Shaping a minibinder against a polyketide cyclase

A lone tryptophan in a helix marks this site on a polyketide cyclase from Actinomycetes. It belongs to a largely hydrophobic pocket that also holds a histidine and a lysine, with loops and greasy helical surfaces nearby. The structures and outcomes here are all computer predictions, untested in the laboratory.

Target sequence: MHLFECEAIFEAEPAAVWAVWTDVARWHEWDVSKEIARLDGPFQPGVSGWAKQRGTLGGSFTITVVEAGRRWVTECPMPMGKVIFDHVLEPVAGGRVRVVKKVDVEGGSAPLLRLLAPRMRREITESLAALESQVS

Starting binder, 65 residues: MKAFLELSMEEFSKLPLAEQRRLLDEHKESVRRRNEARGDGSEAAVQRDYERAVAAHMAKYFPFI

Co-folded model of the target and the binder:
């Protein structure tokens, strides 16, 4: 089930955004909402990590797809299912990039995520703005 | 042994699906008993409060990746 997506166009090259967005250990340096972040191996499918959003106890995630310079996907556990975060970089004219983050839910508990969607949208929008500031 | 609210999302998600279902059903029955004790035991009220409690517990562990 598709829940929502956020997008922005950055005045930056896709490679610059990729380098910052995928450097998990340094997220806390520019994304004020990420208090802790680590990846427990190289940036590739099957590798898990852990991140603590401000105001939470933190949680694990797993990278499931990496299309270098273009797309990466993570999954987070939820009751009877999972939440899927799809991160896409699409080059556009003028040396710019469309940055997209899609949120999908799988499993019998998918309706529960509707209760969290407004908060998720706000946090993701703020995170994308912070990412833009880092690369622009 | 542990109830749903006593498990982190990482711990809960490692359980077999049947065990996850059992713990969620037990949690919903706990919500029902509490709601009935306060005169609010309709199925709609129980389902609403159950869903809110599960979402709140999940949110405690959500990394917003």
């Amino acid at each position: 089930m598709h829940l929502f997506e956020c997008e922005a166009i950055f005045e930056a090259e896709p490679a610059a955004v990729w380098a910052v967005w995928t450097d998990v250990a340094r997220w806390h340096e520019w994304d004020v909402s990420k208090e802790i972040a680590r990846l427990d191996g190289p940036f590739q499918p099957g590798v898990s990590g852990w991140a603590k959003q401000r105001g939470t106890l933190g949680g694990s995630f797993t990278i499931t797809v990496v299309e270098a310079g273009r797309r990466w996907v993570t999954e987070c556990p939820m009751p009877m299912g999972k939440v899927i975060f799809d991160h896409v970089l699409e080059p556009v004219a003028g040396g710019r990039v469309r940055v997209v983050k899609k949120v999908d839910v799988e499993g019998g508990s998918a309706p529960l995520l509707r209760l969290l969607a407004p908060r998720m949208r706000r946090e993701i929008t703020e995170s994308l703005a912070a990412l833009e500031s880092q690369v622009s | 042994m542990k109830a749903f609210l006593e498990l982190s999302m990482e711990e809960f998600s490692k359980l077999p699906l049947a065990e996850q279902r059992r713990l969620l059903d037990e949690h919903k029955e706990s919500v029902r008993r509490r709601n009935e004790a306060r005169g609010d035991g309709s199925e709609a009220a129980v389902q609403r409060d159950y869903e809110r409690a599960v979402a709140a517990h999940m949110a405690k562990y959500f990394p917003f990746i």

The binder's first two helices meet the target's Pro77 to Met80 stretch, its third helix lies along target Leu112 to Leu116, and its tail enters the pocket near target Trp27. Substitutions are always in the binder, and each variant is compared with the parent, the best design so far.

Q: What does Ala59 to Tyr do in the third helix?

A: The variant ranks about level, so the parent stays. Alanine touches target Leu116, and tyrosine also reaches Arg119. Binder Phe64 loses its own contact with that arginine, perhaps offsetting the gain.

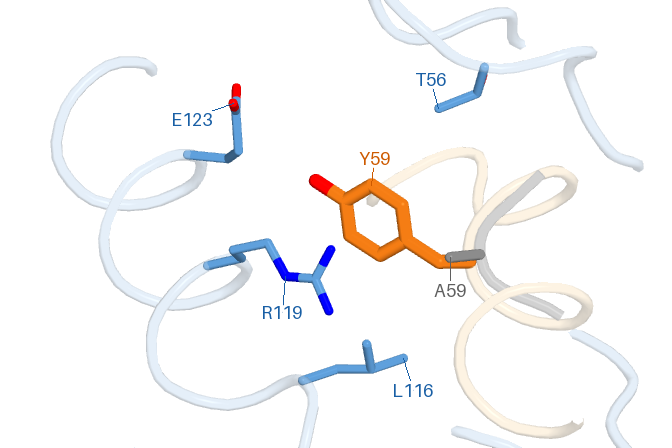
Ala59 to Tyr near target Leu116 and Arg119, with the old side chain gray, the new one orange and target residues blue. Throughout, dashed lines are the polar contacts of just the one model drawn; the description keeps to bonds found in a majority of the models.

Q: How do Ser13 to Phe and Val54 to Phe fare together?

A: They rank worse. Both rings add contact with target Pro79, but binder Gln20 loses its packing and hydrogen bond with target Met80. The added bulk may disturb the fit around this loop.

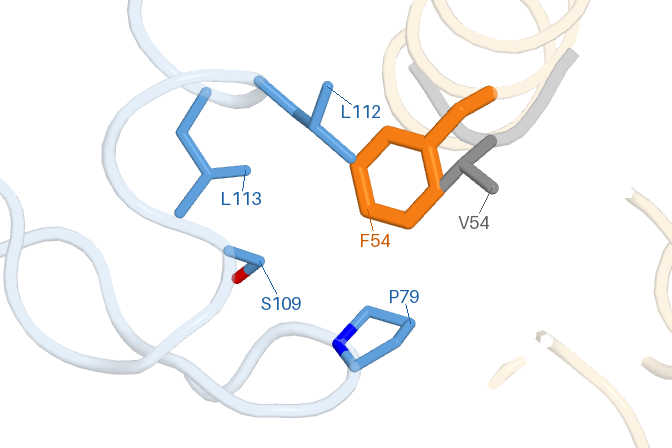
Val54 to Phe near target Pro79 and Leu112.

Q: What about Leu24 to Phe with Phe64 to Glu?

A: This is a far poorer predicted binder. Phe24 adds target Leu112 to its contacts. In the tail, Glu64 forms salt bridges with target Lys34 and Lys101, but gives up the ring's packing on Met120 and sits near negatively charged Glu123. That trade is the likelier cause, though it is not isolated.

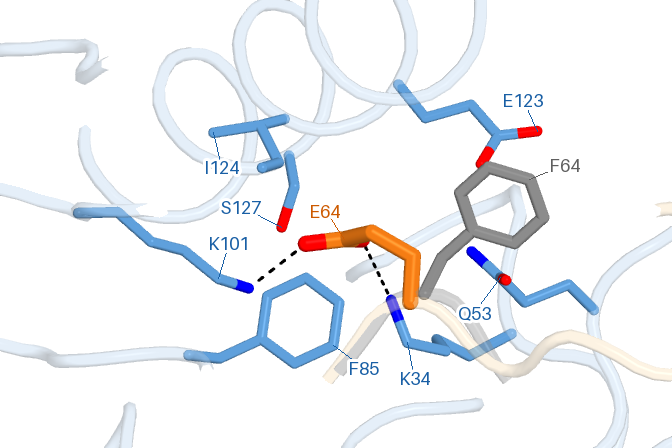
Phe64 to Glu among target Lys34, Lys101 and Glu123.

Q: Suppose Ala59 to Tyr comes with Ile65 to Pro?

A: The pair ranks better and becomes the parent. Tyr59 again reaches target Arg119. At the binder's tip, proline gives up target Trp27, Ala51 and Trp72, gains Phe85, and keeps Phe61, Thr74 and the backbone hydrogen bonds to His87 and Lys101. Since tyrosine alone made little difference, proline probably matters, perhaps by stiffening the tail.

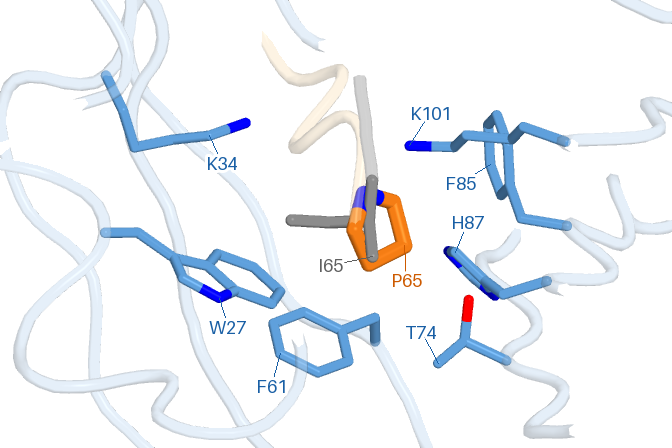
Ile65 to Pro among target Phe61, Phe85, His87 and Lys101.

Q: What follows from Ser13 to Ala and Tyr59 to Ala?

A: Together they are expected to reduce affinity. Ala13 still touches target Pro77, whereas Ala59 falls mostly short of Leu116 and Arg119. Tyrosine may be useful alongside Pro65, but the other substitution clouds that reading.

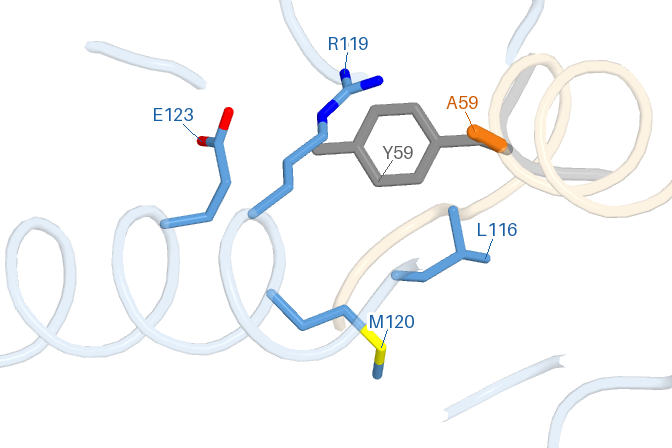
Tyr59 to Ala near target Leu116 and Arg119.

Q: How does the binder respond to Gln20 to Met and Tyr61 to Asn?

A: It ranks far worse, and its placement is too uncertain to read new contacts. In the parent, Gln20 hydrogen-bonds to the backbone of target Met80, which methionine's side chain cannot do, and Tyr61 rests on target Leu57.

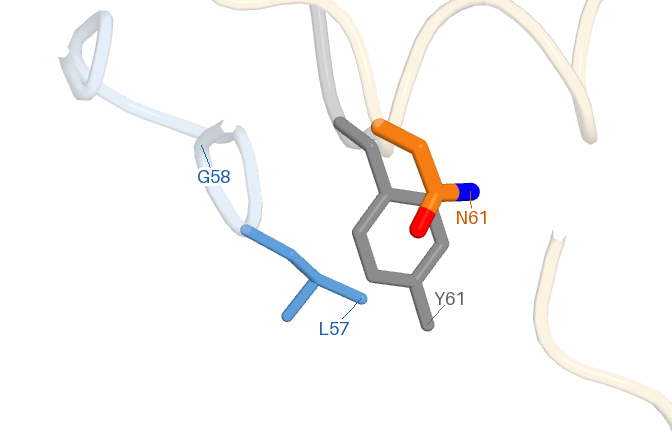
Tyr61 to Asn near target Leu57 and Gly58.

Q: And Tyr61 to Asn by itself?

A: It too ranks far worse. Asparagine loses both the packing on target Leu57 and the backbone hydrogen bond to Gly59, and only grazes the target. A small polar group seems a poor replacement for a ring covering leucine.

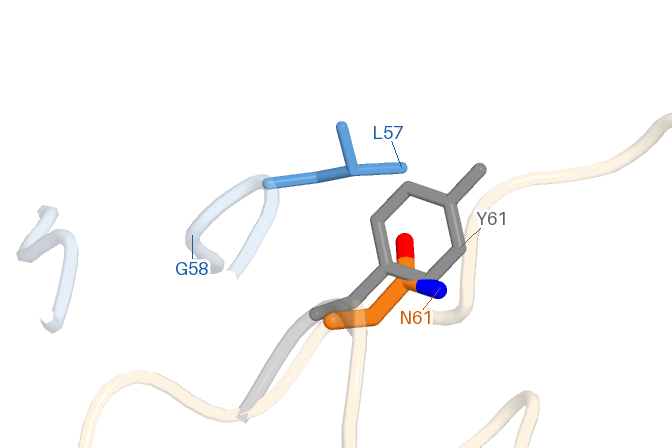
Tyr61 to Asn beside target Leu57 and Gly58.

Q: What comes of Leu24 to Val with Glu51 to Lys?

A: The result is a much poorer predicted binder. Position 24 still touches target Met80, and position 51 still touches Leu112. A few contacts shift elsewhere, but nothing clearly explains so large a drop.

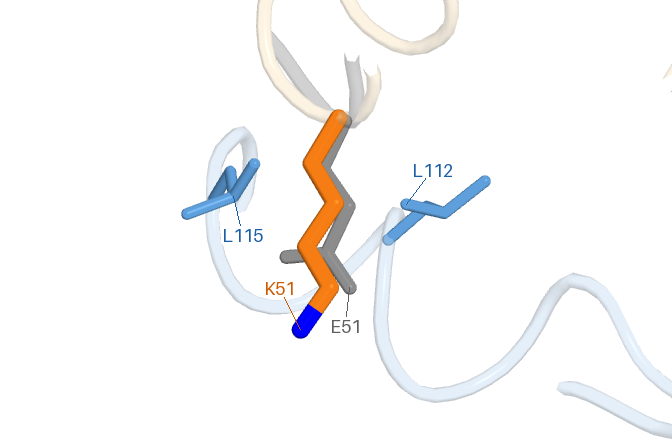
Glu51 to Lys near target Leu112 and Leu115.

Q: What if Tyr61 to Asn is paired with Phe62 to Trp?

A: The variant ranks far worse. Asn61 again leaves target Leu57, while Trp62 keeps Phe85 and Met120 but trades Cys76 and Val83 for Gln53. Asparagine alone causes a large drop, so tryptophan's own effect is unclear.

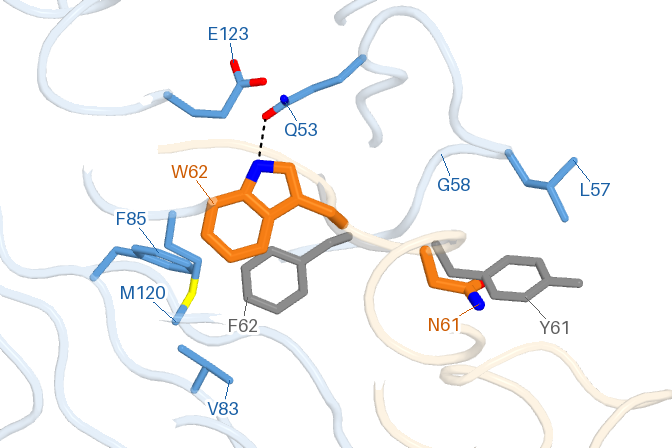
Phe62 to Trp and Tyr61 to Asn near target Leu57, Phe85 and Met120.

Q: Where do Leu17 to Met and Tyr59 to Arg lead?

A: They are expected to reduce affinity. Met17 keeps leucine's contact with target Met80. Arg59 still lies on target Leu116 and Arg119, but now puts two positive charges together, a plausible cost.

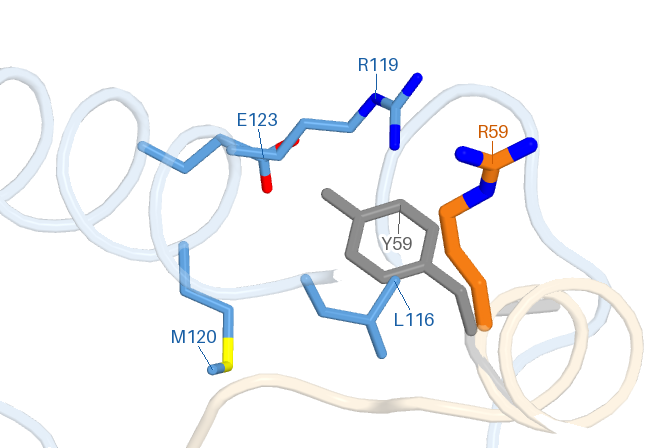
Tyr59 to Arg near target Leu116 and Arg119.

Q: How about Val54 to Leu with Phe64 to Tyr?

A: This pair ranks worse. Leu54 keeps target Leu112 but loses Pro79. Tyr64 retains the ring's packing and adds a hydrogen bond to target Glu123, so an extra hydrogen bond does not guarantee a better design.

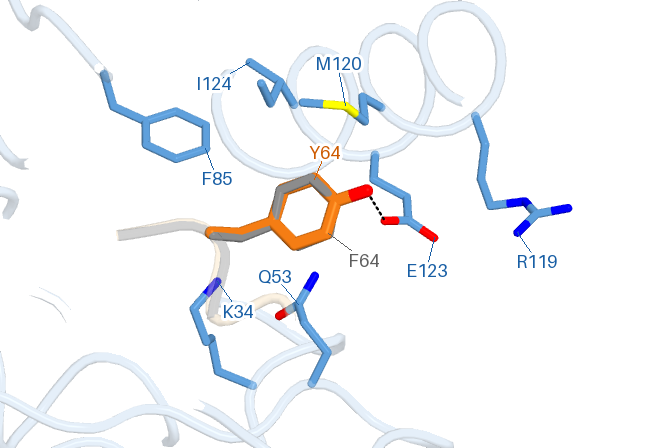
Phe64 to Tyr near target Met120, Glu123 and Ile124.

Q: What happens with Glu51 to Trp?

A: It gives a poorer predicted binder. Tryptophan keeps target Leu112 and adds Ser109, so lost packing at this position is not the explanation. The large ring may be left partly exposed to water, where glutamate is comfortable.

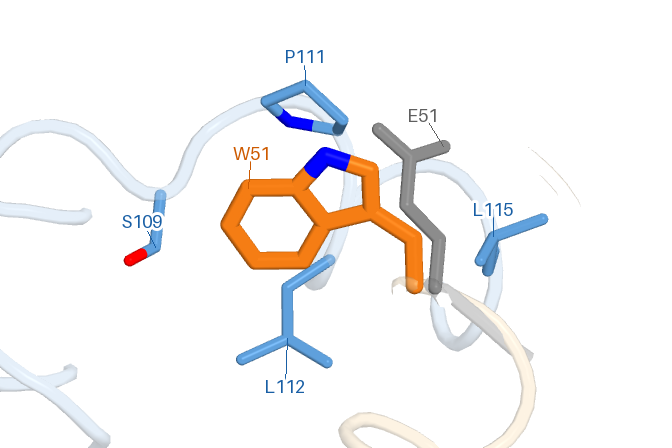
Glu51 to Trp near target Ser109 and Leu112.

Q: And Phe12 to Ile with Glu51 to Arg?

A: The ranking hardly moves, and the parent stays. Position 12 still meets target Pro79, and position 51 still meets Leu112. Positive charge at 51 can apparently be tolerated, which cautions against blaming the earlier lysine's charge.

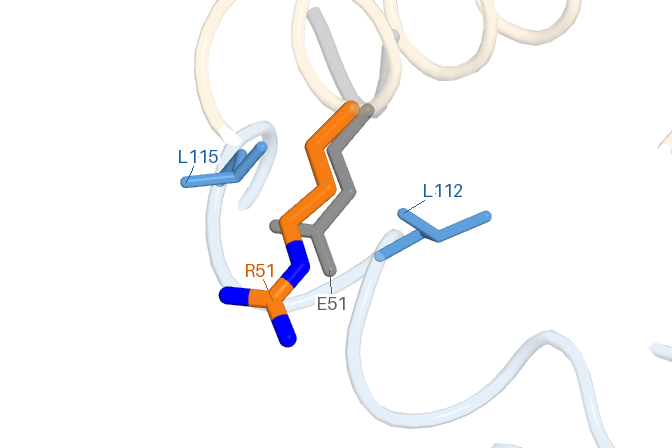
Glu51 to Arg near target Leu112 and Leu115.

Q: What is the effect of Met9 to Glu and Pro63 to Ile?

A: The variant ranks worse. Glu9 keeps target Met78 but loses Pro79. Ile63 touches more of the target than proline does, yet its backbone hydrogen bond to Lys34 disappears, as do those from the binder to target Gly58 and Gly59. Proline may hold the tail in a useful shape.

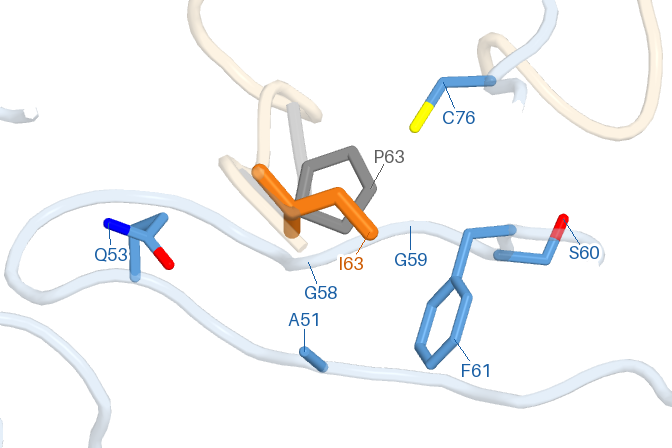
Pro63 to Ile near target Ala51, Gly59 and Phe61.

Q: What does Phe62 to Met do?

A: It is expected to enhance affinity and is carried forward. Methionine keeps target Phe85 and Met120 and exchanges Cys76 and Val83 for Met78. A flexible hydrophobic chain may settle into this space more easily than a rigid ring.

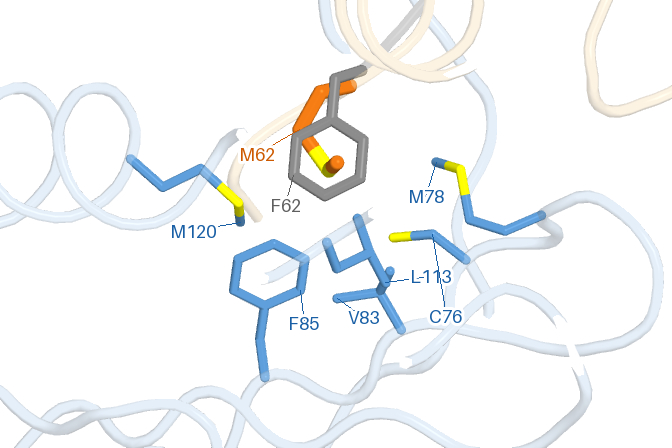
Phe62 to Met among target Met78, Phe85 and Met120.

Q: How do Ser13 to Gln and Met58 to Phe compare with this parent?

A: They rank worse. Gln13 keeps target Pro77. Phe58 gains target Val83 and Leu116 and loses Leu112, while binder Met62 parts from target Met78. The ring may crowd the base of the tail.

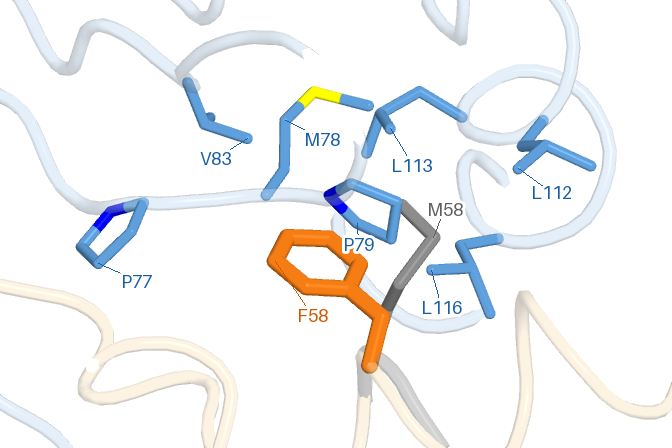
Met58 to Phe among target Met78, Val83 and Leu116.

Q: What about Met58 to Asp with Pro65 to Leu?

A: This is a far poorer predicted binder, and it sits differently on the target. Asp58 brings charge to a greasy patch and loses target Leu112 and Leu113. Leu65 leaves target Trp27, Phe61 and Thr74 for Met120, Glu123 and Ile124, and the tail's hydrogen bonds to His87 and Lys34 vanish. Either substitution could be responsible.

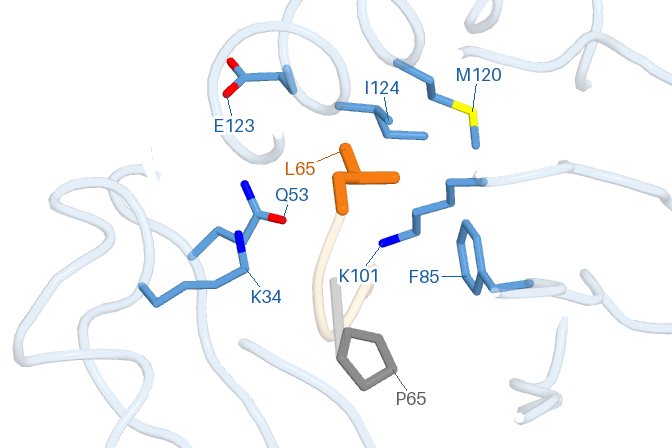
Pro65 to Leu near target Met120, Glu123 and Ile124, with the old binder laid onto the new pose.

Q: What results from Phe12 to Leu and Met58 to Val?

A: The pair is a better predicted binder and is kept. Leu12 stays on target Pro79, and Val58 retains only Pro79 of methionine's partners. Binder Met9 gains target Pro77, and binder Leu24 gains Pro79. Smaller side chains may let the helices settle around this loop, though neither substitution can be credited alone.

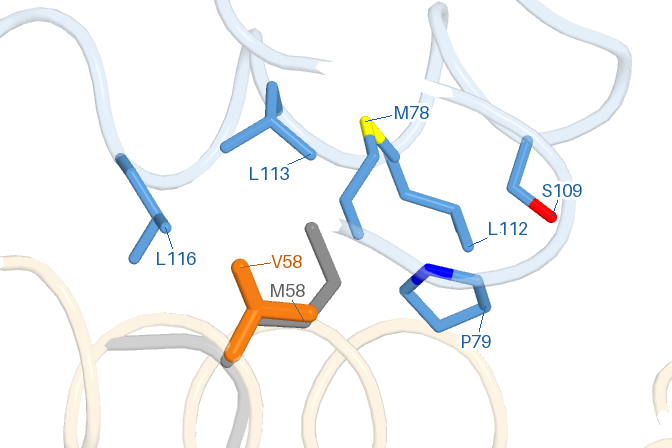
Met58 to Val near target Met78, Pro79 and Leu113.

That variant is the best overall, combining Leu12, Val58, Tyr59, Met62 and Pro65. It ranks far better than the start, and its interface is predicted with confidence.

Final binder: MKAFLELSMEELSKLPLAEQRRLLDEHKESVRRRNEARGDGSEAAVQRDYERAVAAHVYKYMPFP

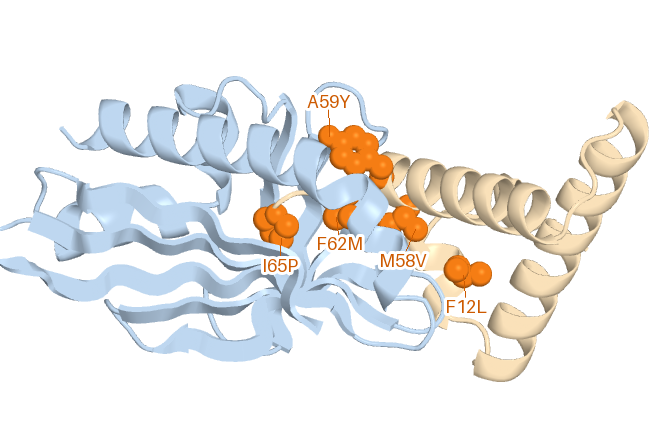
The final complex, with the target pale blue, the binder pale orange and side chains that differ from the start as orange spheres.

For this target, the predictions favor a hydrophobic tail with backbone hydrogen bonds to target Lys34, His87 and Lys101. The clearest preferences are binder Tyr61 over target Leu57 and flexible Met62 against target Phe85 and Met120. The best design also keeps prolines at 63 and 65, with Phe64 between them on target Met120 and Ile124.

In the helices, the predictions favor modest hydrophobic side chains at binder positions 12, 54 and 58, near target Pro79 and Leu112, with Gln20 bonding to target Met80 and Tyr59 lying on target Leu116 and Arg119. They argue against asparagine at 61 and tryptophan at 51. Less certainly, because these come only in pairs, they disfavor acids at 58 and 64, arginine at 59, and added bulk around the target's Pro79 loop.